Nanobody design against an Aureimonas pyridoxamine 5'-phosphate oxidase

A histidine, able both to hydrogen bond and to offer a flat ring for packing, marked this site on pyridoxamine 5'-phosphate oxidase from Aureimonas. It lay on a strand, among valines, a threonine and several charged side chains. All structures and binding effects described here came from computer modelling, with nothing measured.

Target sequence: MSEDPGPTLSERAPYLKPDDAARALARRLLGESRHAALATVTMPDGQPLATRVALSTLPSGDVVLLLSDLSEHSRALASHPRASLLVGHTAPGDGLRQPRLTLRGHVVRLVPGADEARARARYLARLPEAALYADFADFACYSLTIVDGLLNAGFARAHRLDRADLCRDPSPEMEARESAIIRHMNEDHPDSLSRIIASQRTTDQTNWRIATLDPLGFEALSDTGDLVRIDFAQAVVEPEGYRHAFVRLVKEARTKQARAKP

Starting nanobody: QVQLQESGGGLVQAGGSLRLSCAASGSISSDYFLTWYRQAPGKQREWVATMGNDRRIGYASSVEGRFTLSRDNAKNTVYLQMNSLKPEDTAVYYCNLEQSGSEYWGQGTQVTVSS

Backbone model:
């Protein structure tokens, strides 16, 4: 077969195969980031352009952006859909030792309809401050559909990720149930949410609400704007599985908290 | 190790329609993106439309509303339906497949729109 050329870059690179810990770290870096650096390509000269953007995610795990039509990155994307995002915070000093994630993908403008409405709602759920500008006539929703990623997990550990390592496409039935599940958890089980988050994060916050939900987990937002990503133990494949997934998270949180008390 | 074969190009009068096909063979993942580009004589290659394995499709503003992407997953083939063709649409149309950081190109198919 002429389809088996010599070694590819990935076969010769220092990148590790991802394990579950790497996949979880990448999802956490993406889900807990409110902002990213967006790299686009201006045409016709091919000049790279880096800008700051805010972001959310679609139920698949792909990225949602809300961009002004007047921005340079929107004009670039109208002529060239490829882009990259860099997420991950740097502290002063040793930023290159801190975990970060580069995503590569294709950015397209979402047309009016159910997909755009869902994206817009999820953007506002994660970024409520955007309500100040989200309905301006020059703003539009965009999706970045992930092609692949590069995770630098810190200190000499790098992983190349495929889209399947980061994303899980929900069925239409799961998408239809998302809002009801979020509302149920937020209204009827806020103490359970707080317990789950406290078991996995050092935080003084006790008022958490789910902002966004997907088959692999959820993001929660505090009253002070803190954003956390919590993964399910297993991907949810049917809408009924979300209840089991939350029950399992609560059980695991109770077990951890019982062990922490003498 | 991926091969792409475009077909469906030809000569058509302005206002007419053509349907291009891009058939992919070889080691194709379930998570690929297929993009159409075009290049007119003396111009740089420009993006036309992109489809991933999901339900999201993007079009360049110059073709939106006139061109439609569709996909036959069983045949690993993506179609570009081009309606209301204009002389400005005259170009060689290339398909591009991207998966896991690798990129593959077809040889191109000529579309000529006469006035």
């Amino acid at each position: 077969m002429s389809e088996d050329p010599g070694p590819t870059l990935s076969e010769r690179a220092p990148y590790l195969k991802p394990d579950d810990a790497a996949r979880a770290l990448a999802r956490r870096l993406l889900g807990e980031s409110r902002h990213a650096a967006l790299a686009t390509v201006t045409m016709p000269d091919g000049q790279p352009l880096a800008t700051r953007v805010a972001l959310s995610t679609l139920p698949s795990g792909d990225v949602v952006l809300l961009l002004s039509d007047l921005s340079e990155h929107s004009r670039a994307l109208a002529s060239h859909p490829r882009a990259s995002l860099l997420v991950g915070h740097t502290a002063p000093g040793d930023g290159l030792r801190q975990p970060r994630l580069t995503l590569r993908g294709h950015v397209v403008r979402l047309v009016p309809g159910a997909d755009e409405a869902r994206a817009r709602a999820r953007y506002l759920a994660r970024l409520p401050e955007a309500a100040l500008y989200a309905d301006f006539a020059d703003f539009a929703c965009y999706s970045l559909t992930i092609v692949d990623g590069l995770l630098n997990a810190g200190f000499a550990r790098a992983h190349r990720l495929d889209r399947a390592d980061l994303c899980r496409d929900p069925s239409p039935e799961m998408e239809a149930r998302e809002s009801a599940i979020i509302r149920h958890m937020n209204e009827d089980h806020p103490d359970s949410l707080s317990r789950i988050i406290a078991s996995q994060r050092t935080t003084d916050q006790t008022n958490w609400r789910i902002a966004t939900l997907d088959p692999l987990g959820f993001e929660a937002l505090s009253d002070t704007g803190d954003l956390v990503r919590i993964d399910f133990a297993q991907a949810v494949v049917e809408p009924e599985g979300y209840r089991h997934a939350f029950v399992r998270l609560v059980k695991e949180a109770r077990t951890k908290q019982a062990r922490a008390k003498p | 190790q991926v091969q792409l074969q475009e077909s469906g190009g030809g000569l058509v009068q302005a206002g007419g329609s053509l349907r291009l096909s891009c058939a992919a063979s070889g080691s194709i993942s379930s998570d690929y993106f297929l993009t159409w580009y075009r290049q007119a004589p003396g111009k740089q290659r420009e993006w036309v439309a992109t489809m991933g394995n999901d339900r999201r499709i993007g079009y360049a503003s110059s073709v939106e509303g006139r061109f439609t992407l569709s996909r036959d997953n069983a045949k690993n083939t993506v179609y570009l339906q081009m309606n209301s063709l204009k002389p400005e649409d005259t170009a060689v149309y290339y398909c591009n497949l991207e998966q896991s950081g690798s990129e593959y190109w077809g040889q191109g198919t000529q579309v000529t729109v006469s006035s």

Numbering runs sequentially along each chain, without an antibody scheme. Each round mutated the template, meaning the best nanobody so far, and was judged against it.

Round 1 combined Phe33→Tyr in CDR1 with Glu103→Tyr in CDR3. Phe33 had rested on the target's His106, Thr145 and Val147, while Glu103 had formed a salt bridge with target Arg82. The pair was expected to hurt binding, and the template stayed. No reliable binding mode emerged. The lost charge pair or the hydroxyl added at position 33 could have been responsible.

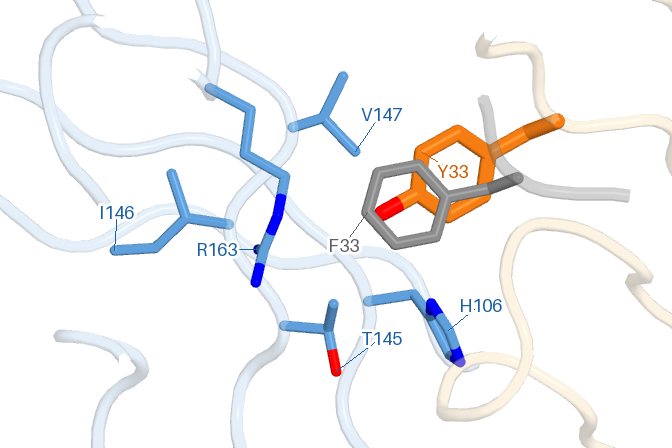
Phe33→Tyr, with the old side chain gray, the new one orange, and target residues including His106, Thr145 and Val147 blue. Only one of the repeated predictions is pictured each time, with dashes for its possible hydrogen bonds; a bond that most other predictions lack is treated as absent in the text.

Round 2 made Gly26→Pro at a CDR1 position with no lasting target contact. This was expected to hurt and was dropped. The variant could not be placed with confidence. Contacts offered no explanation, though proline may have excluded a loop shape open to glycine.

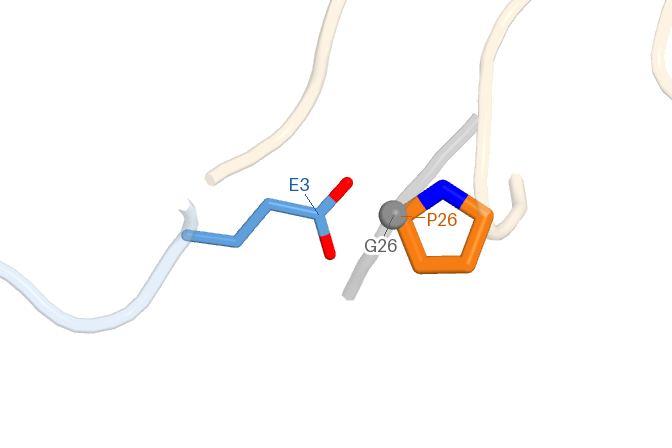
Gly26→Pro overlaid on the template's pose, with target Glu3.

Round 3 tried Ile57→Ala in CDR2, where the isoleucine only grazed target Val108. Predicted binding was about the same, so the template stood. Alanine brushed target Val108 and Arg109. Elsewhere, binder Asp54 gained a hydrogen bond to target Thr145, and binder Arg55 lost its salt bridge to target Glu175. The larger side chain apparently contributed little.

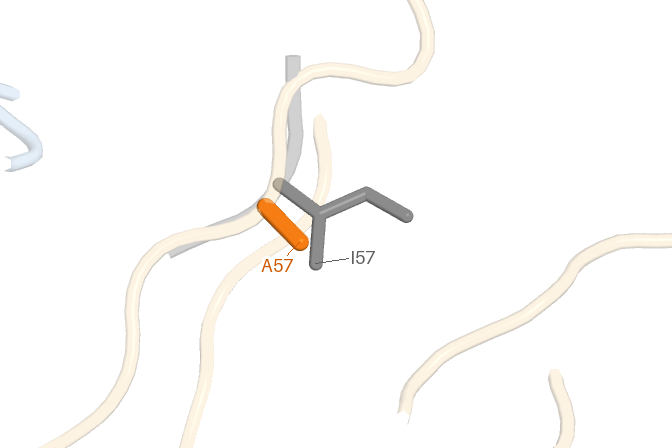
Ile57→Ala, with no target residue near enough to draw.

In round 4, Asn53→Ser shortened a CDR2 residue that lay just within reach of target Arg163. The mutation was expected to hurt and was not kept. The model found no dependable pose. So faint a contact hardly explained this, and the asparagine may instead have supported its own loop.

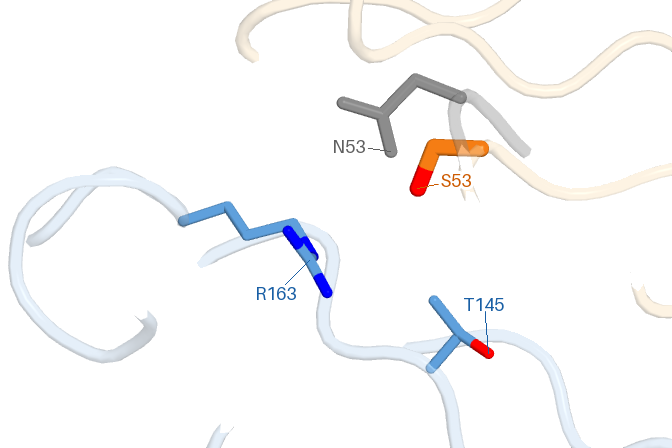
Asn53→Ser beside target Thr145 and Arg163.

Round 5 introduced Asp31→Tyr in CDR1, replacing a residue that packed against target Arg163 and formed a salt bridge with it. This was expected to help, and the variant became the template. Tyr31 itself made no consistent contact, but binder Tyr32 now lay against target Val147 and binder Ser100 hydrogen bonded to target Asp148. The Asp54 bond appeared and the Arg55 bridge vanished, as in round 3. The benefit probably came indirectly, from a reseating of the loops.

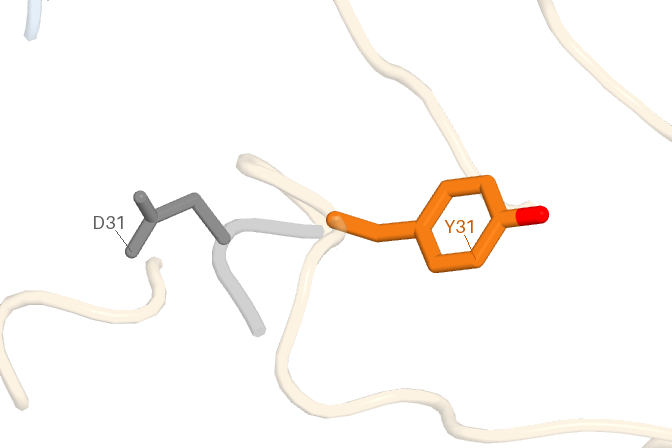
Asp31→Tyr, with the earlier binder overlaid on the new pose and no target residue in drawing range.

Round 6 paired Phe33→Lys with Arg56→Tyr in CDR2. In this template Phe33 covered target Gly105, His106, Thr145 and Val147, and Arg56 leaned on target Leu110. Together they were expected to hurt badly and were discarded. No convincing complex formed. Burying a lysine's charge was a plausible cost, but its effect could not be separated from the tyrosine's.

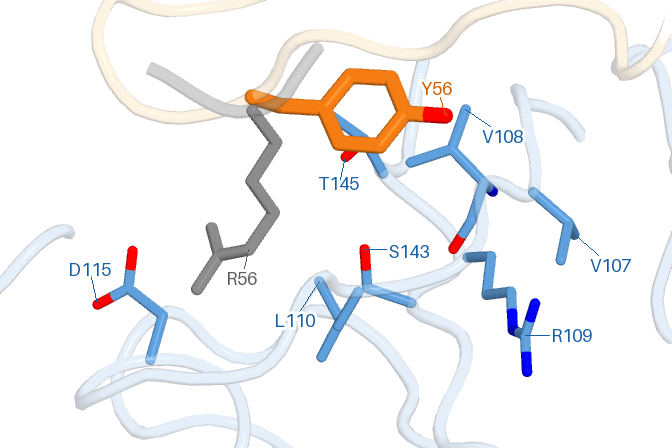
Arg56→Tyr overlaid on the template's pose, near target Val108, Leu110 and Asp115.

Round 7 changed the same phenylalanine alone, Phe33→Arg, over that patch around target His106 and Val147. Heavy harm to binding was expected, and the template was retained. The binder's position became uncertain. A long, positive side chain probably suited neither the largely uncharged patch nor the nearby target Arg82.

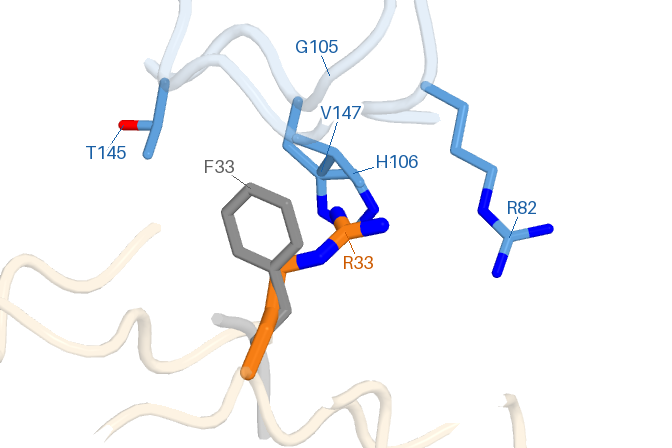
Phe33→Arg overlaid on the template's pose, with target Arg82, His106, Thr145 and Val147.

Round 8 took Glu103→Tyr by itself, replacing a salt-bridge partner of target Arg82. It was expected to hurt severely and was rejected. With no trustworthy pose remaining, the likely reading was that a neutral ring could not replace the carboxylate. This mutation might also have been enough to account for round 1.

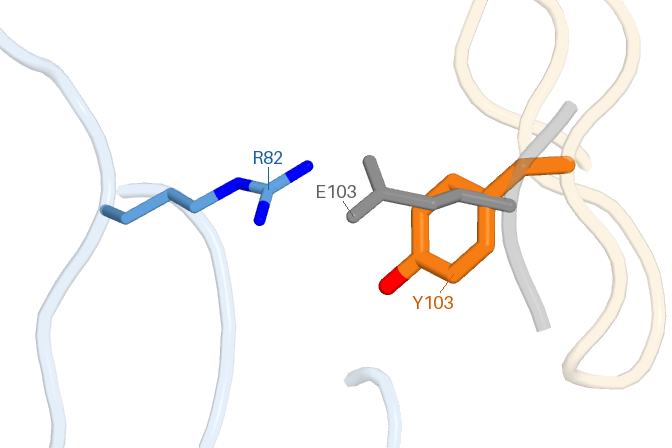
Glu103→Tyr opposite target Arg82.

Round 9 joined Tyr32→Asp to Phe33→Tyr in CDR1. Tyr32 had packed against target Val147 and Arg163, and Phe33 against the His106 patch. The combination was expected to hurt greatly, leaving the template in place. It gave no settled binding mode. Both mutations added polarity near Val147, a possible cause, although Phe33→Tyr was never tested alone.

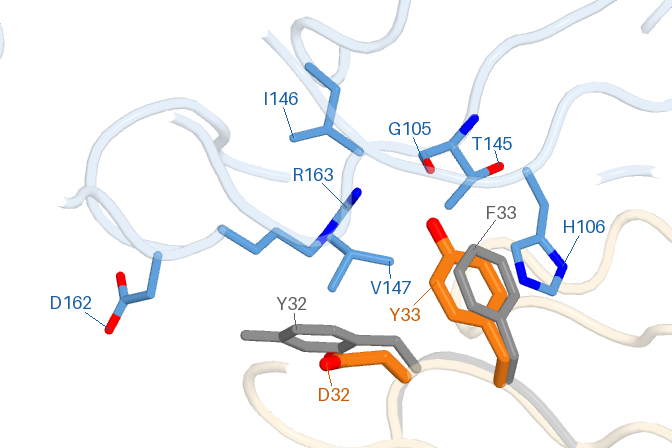
Tyr32→Asp and Phe33→Tyr overlaid on the template's pose, with target His106, Val147 and Arg163.

Round 10 made Gly52→Pro in CDR2, where the glycine had no regular contact with the target. This was expected to help greatly and was carried forward. Pro52 packed onto target Thr145, binder Thr50 reached target Pro81, and binder Arg55 formed a salt bridge with target Asp115, despite nearing the like charge of Arg118. Binder Asp54 lost its bond to Thr145 but also left the unfavorable vicinity of target Asp62, and Tyr32 came off Val147. Proline probably supplied a compact nonpolar surface while stiffening the loop in a useful shape.

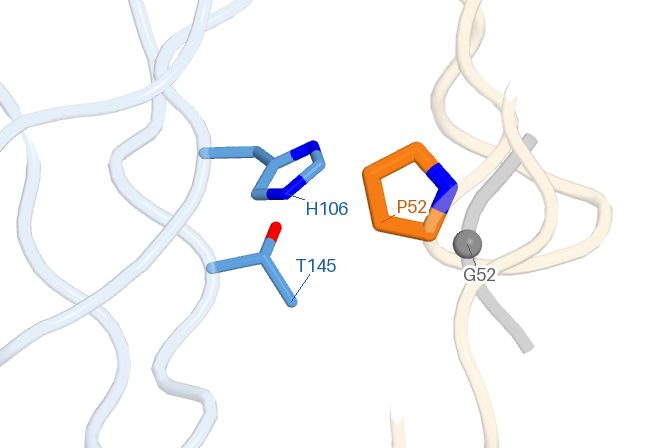
Gly52→Pro with target His106 and Thr145.

Round 11 combined Phe33→Val with Glu98→Asp in CDR3. Phe33 had spanned target His106, Thr145, Ile146 and Val147. Glu98 had formed a salt bridge with Arg82, hydrogen bonded to His106 and touched Val147. The two were expected to help, and both entered the template.

Val33 touched only His106. Asp98 kept the Arg82 bridge and the His106 bond, packed against that histidine, and added a bridge to target Arg104. Binder Tyr31 reached Val147, and Pro52 and Arg56 met Val108, while the Thr50 bond to His106 and the Arg56 bridge to Asp62 were lost. Smaller side chains may have let the surfaces fit more closely, but neither mutation could be credited alone.

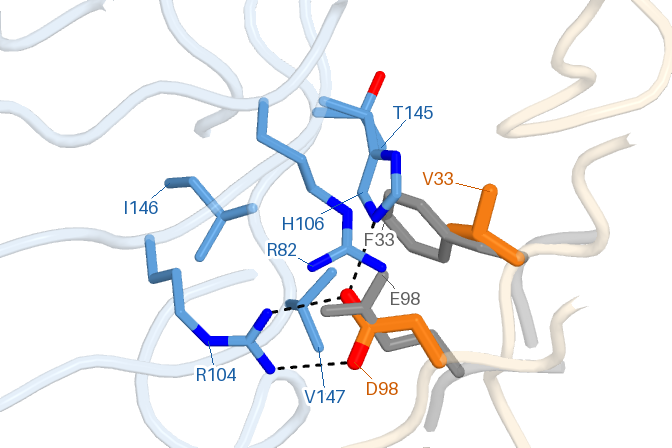
Phe33→Val and Glu98→Asp, with target Arg82, Arg104, His106 and Val147.

In round 12, Ser102→Gly trimmed a CDR3 residue that made no persistent contact. It was expected to be roughly neutral and was not adopted. Glycine also stayed clear of the target. The backbone of binder Gln99 gained a hydrogen bond to target Arg104 and Ser100 packed against Asp148, while Gly101 lost its backbone bond to Asp148. These exchanges seemingly cancelled out.

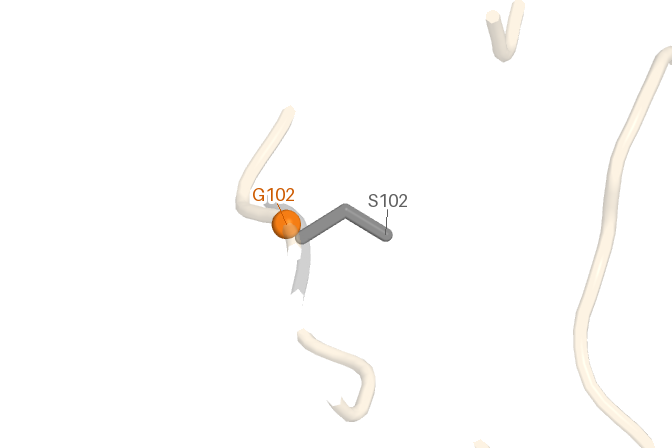
Ser102→Gly, with no target residue close enough to show.

Round 13 tried Gly58→Lys at a CDR2 position that skimmed target Val108. The mutation was expected to hurt a great deal and was set aside. No credible pose was found, perhaps because a long side chain had no room against the target's strand.

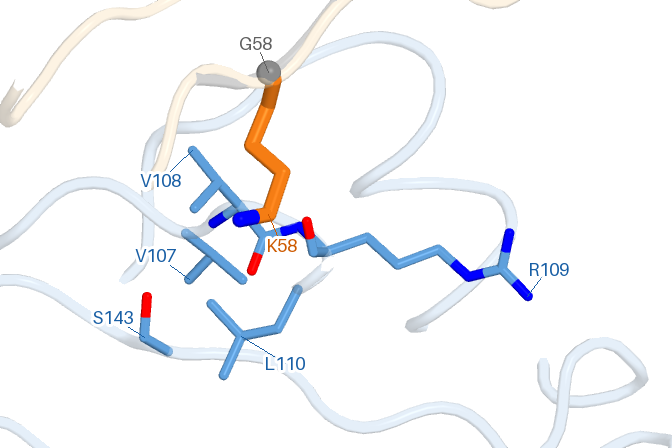
Gly58→Lys overlaid on the template's pose, with target Val108, Arg109 and Leu110.

Round 14 brought together Pro52→Lys and Gly58→Leu. Pro52 had sat on target Val108 and Thr145, with Gly58 at the fringe of Val108. These were expected to hurt sharply, and neither was kept. The complex was again poorly defined. Crowding at position 58 would fit both leucine and lysine, though losing the proline could also explain this result.

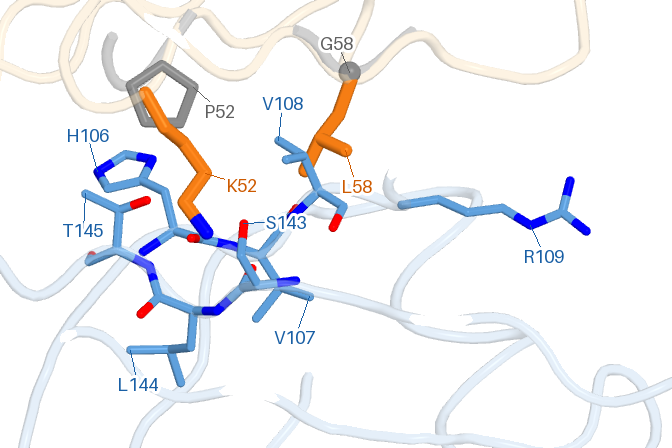
Pro52→Lys and Gly58→Leu overlaid on the template's pose, with target His106, Val108 and Thr145.

Round 15 made Arg56→Pro. The arginine had lain across target Val108 and Leu110 and formed a salt bridge with Asp115. Proline was expected to hurt considerably, so the template held. Pro56 kept only the Leu110 contact. Binder Tyr31 left Val147, Thr50 left Pro81, and Arg55 lost a restored bridge to Glu175, while Gln44 and Asp98 gained some packing. Arginine probably fitted because its stem covered nonpolar residues while its tip reached an acid.

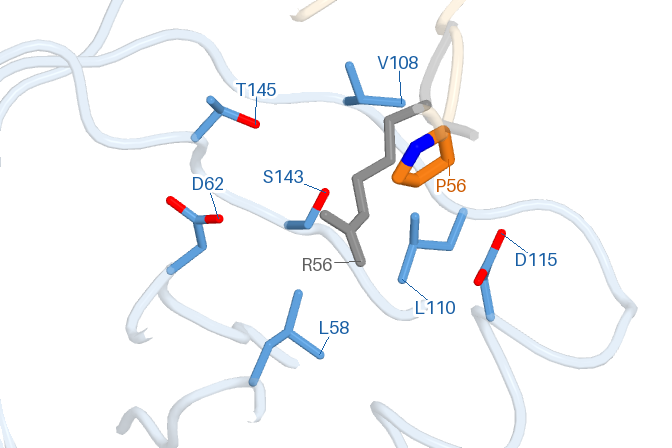
Arg56→Pro with target Val108, Leu110 and Asp115.

Round 16 introduced Thr35→Tyr at the end of CDR1, where threonine lightly touched target His106. It was expected to hurt substantially and was dropped. The variant had no reliable placement, possibly because the ring was too bulky for the space by target Pro81, Arg82 and His106.

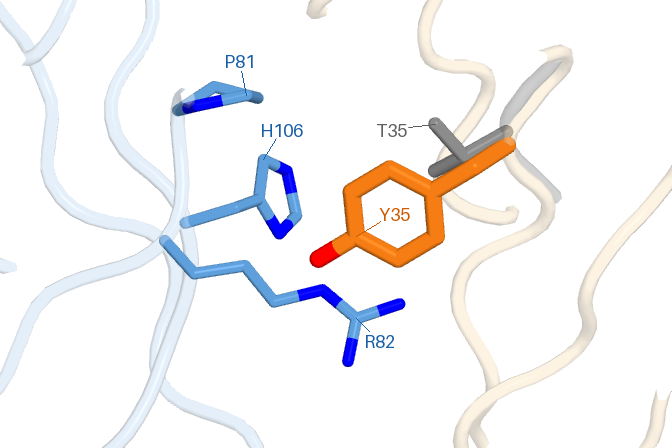
Thr35→Tyr with target Pro81, Arg82 and His106.

The best design was that of round 11, carrying Asp31→Tyr, Phe33→Val, Gly52→Pro and Glu98→Asp. It had a confidently modelled interface and was predicted to bind far better than the starting nanobody.

Final nanobody: QVQLQESGGGLVQAGGSLRLSCAASGSISSYYVLTWYRQAPGKQREWVATMPNDRRIGYASSVEGRFTLSRDNAKNTVYLQMNSLKPEDTAVYYCNLDQSGSEYWGQGTQVTVSS

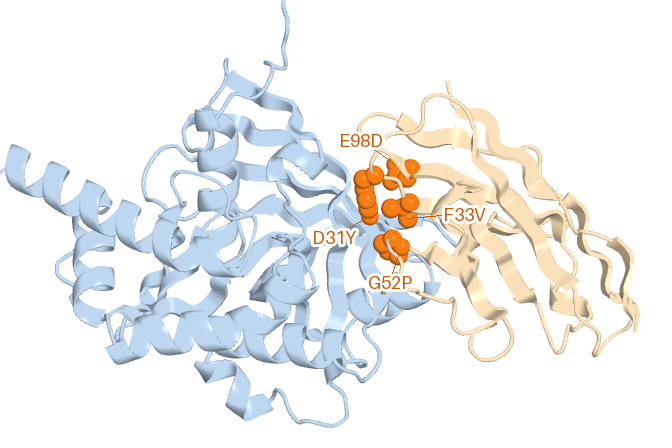
The whole final complex, with the target pale blue, the binder pale orange, and side chains differing from the start as orange spheres.

Overall, the predictions favored acidic binder residues facing the target's arginines: Glu103 at Arg82, and Asp98 at Arg82 and Arg104, with Asn96 adding a hydrogen bond to Arg82. Along the target's strands they favored compact nonpolar side chains, with Val33 on His106 and Pro52 on Val108 and Thr145. Binder Arg56 suited the stretch from Val108 and Leu110 to Asp115, alongside Arg55, which paired with Asp115 and Glu175. Binder Tyr31 covered Thr145, Val147 and Arg163, and framework Trp47 lay on target Ala78 through Pro81, though it was never varied.

The predictions argued against positive charge at binder position 33, bulk at 35 or 58, proline at 26 or 56, serine at 53, and tyrosine in place of the acid at 103. Positions 57 and 102 tolerated smaller residues with no expected gain.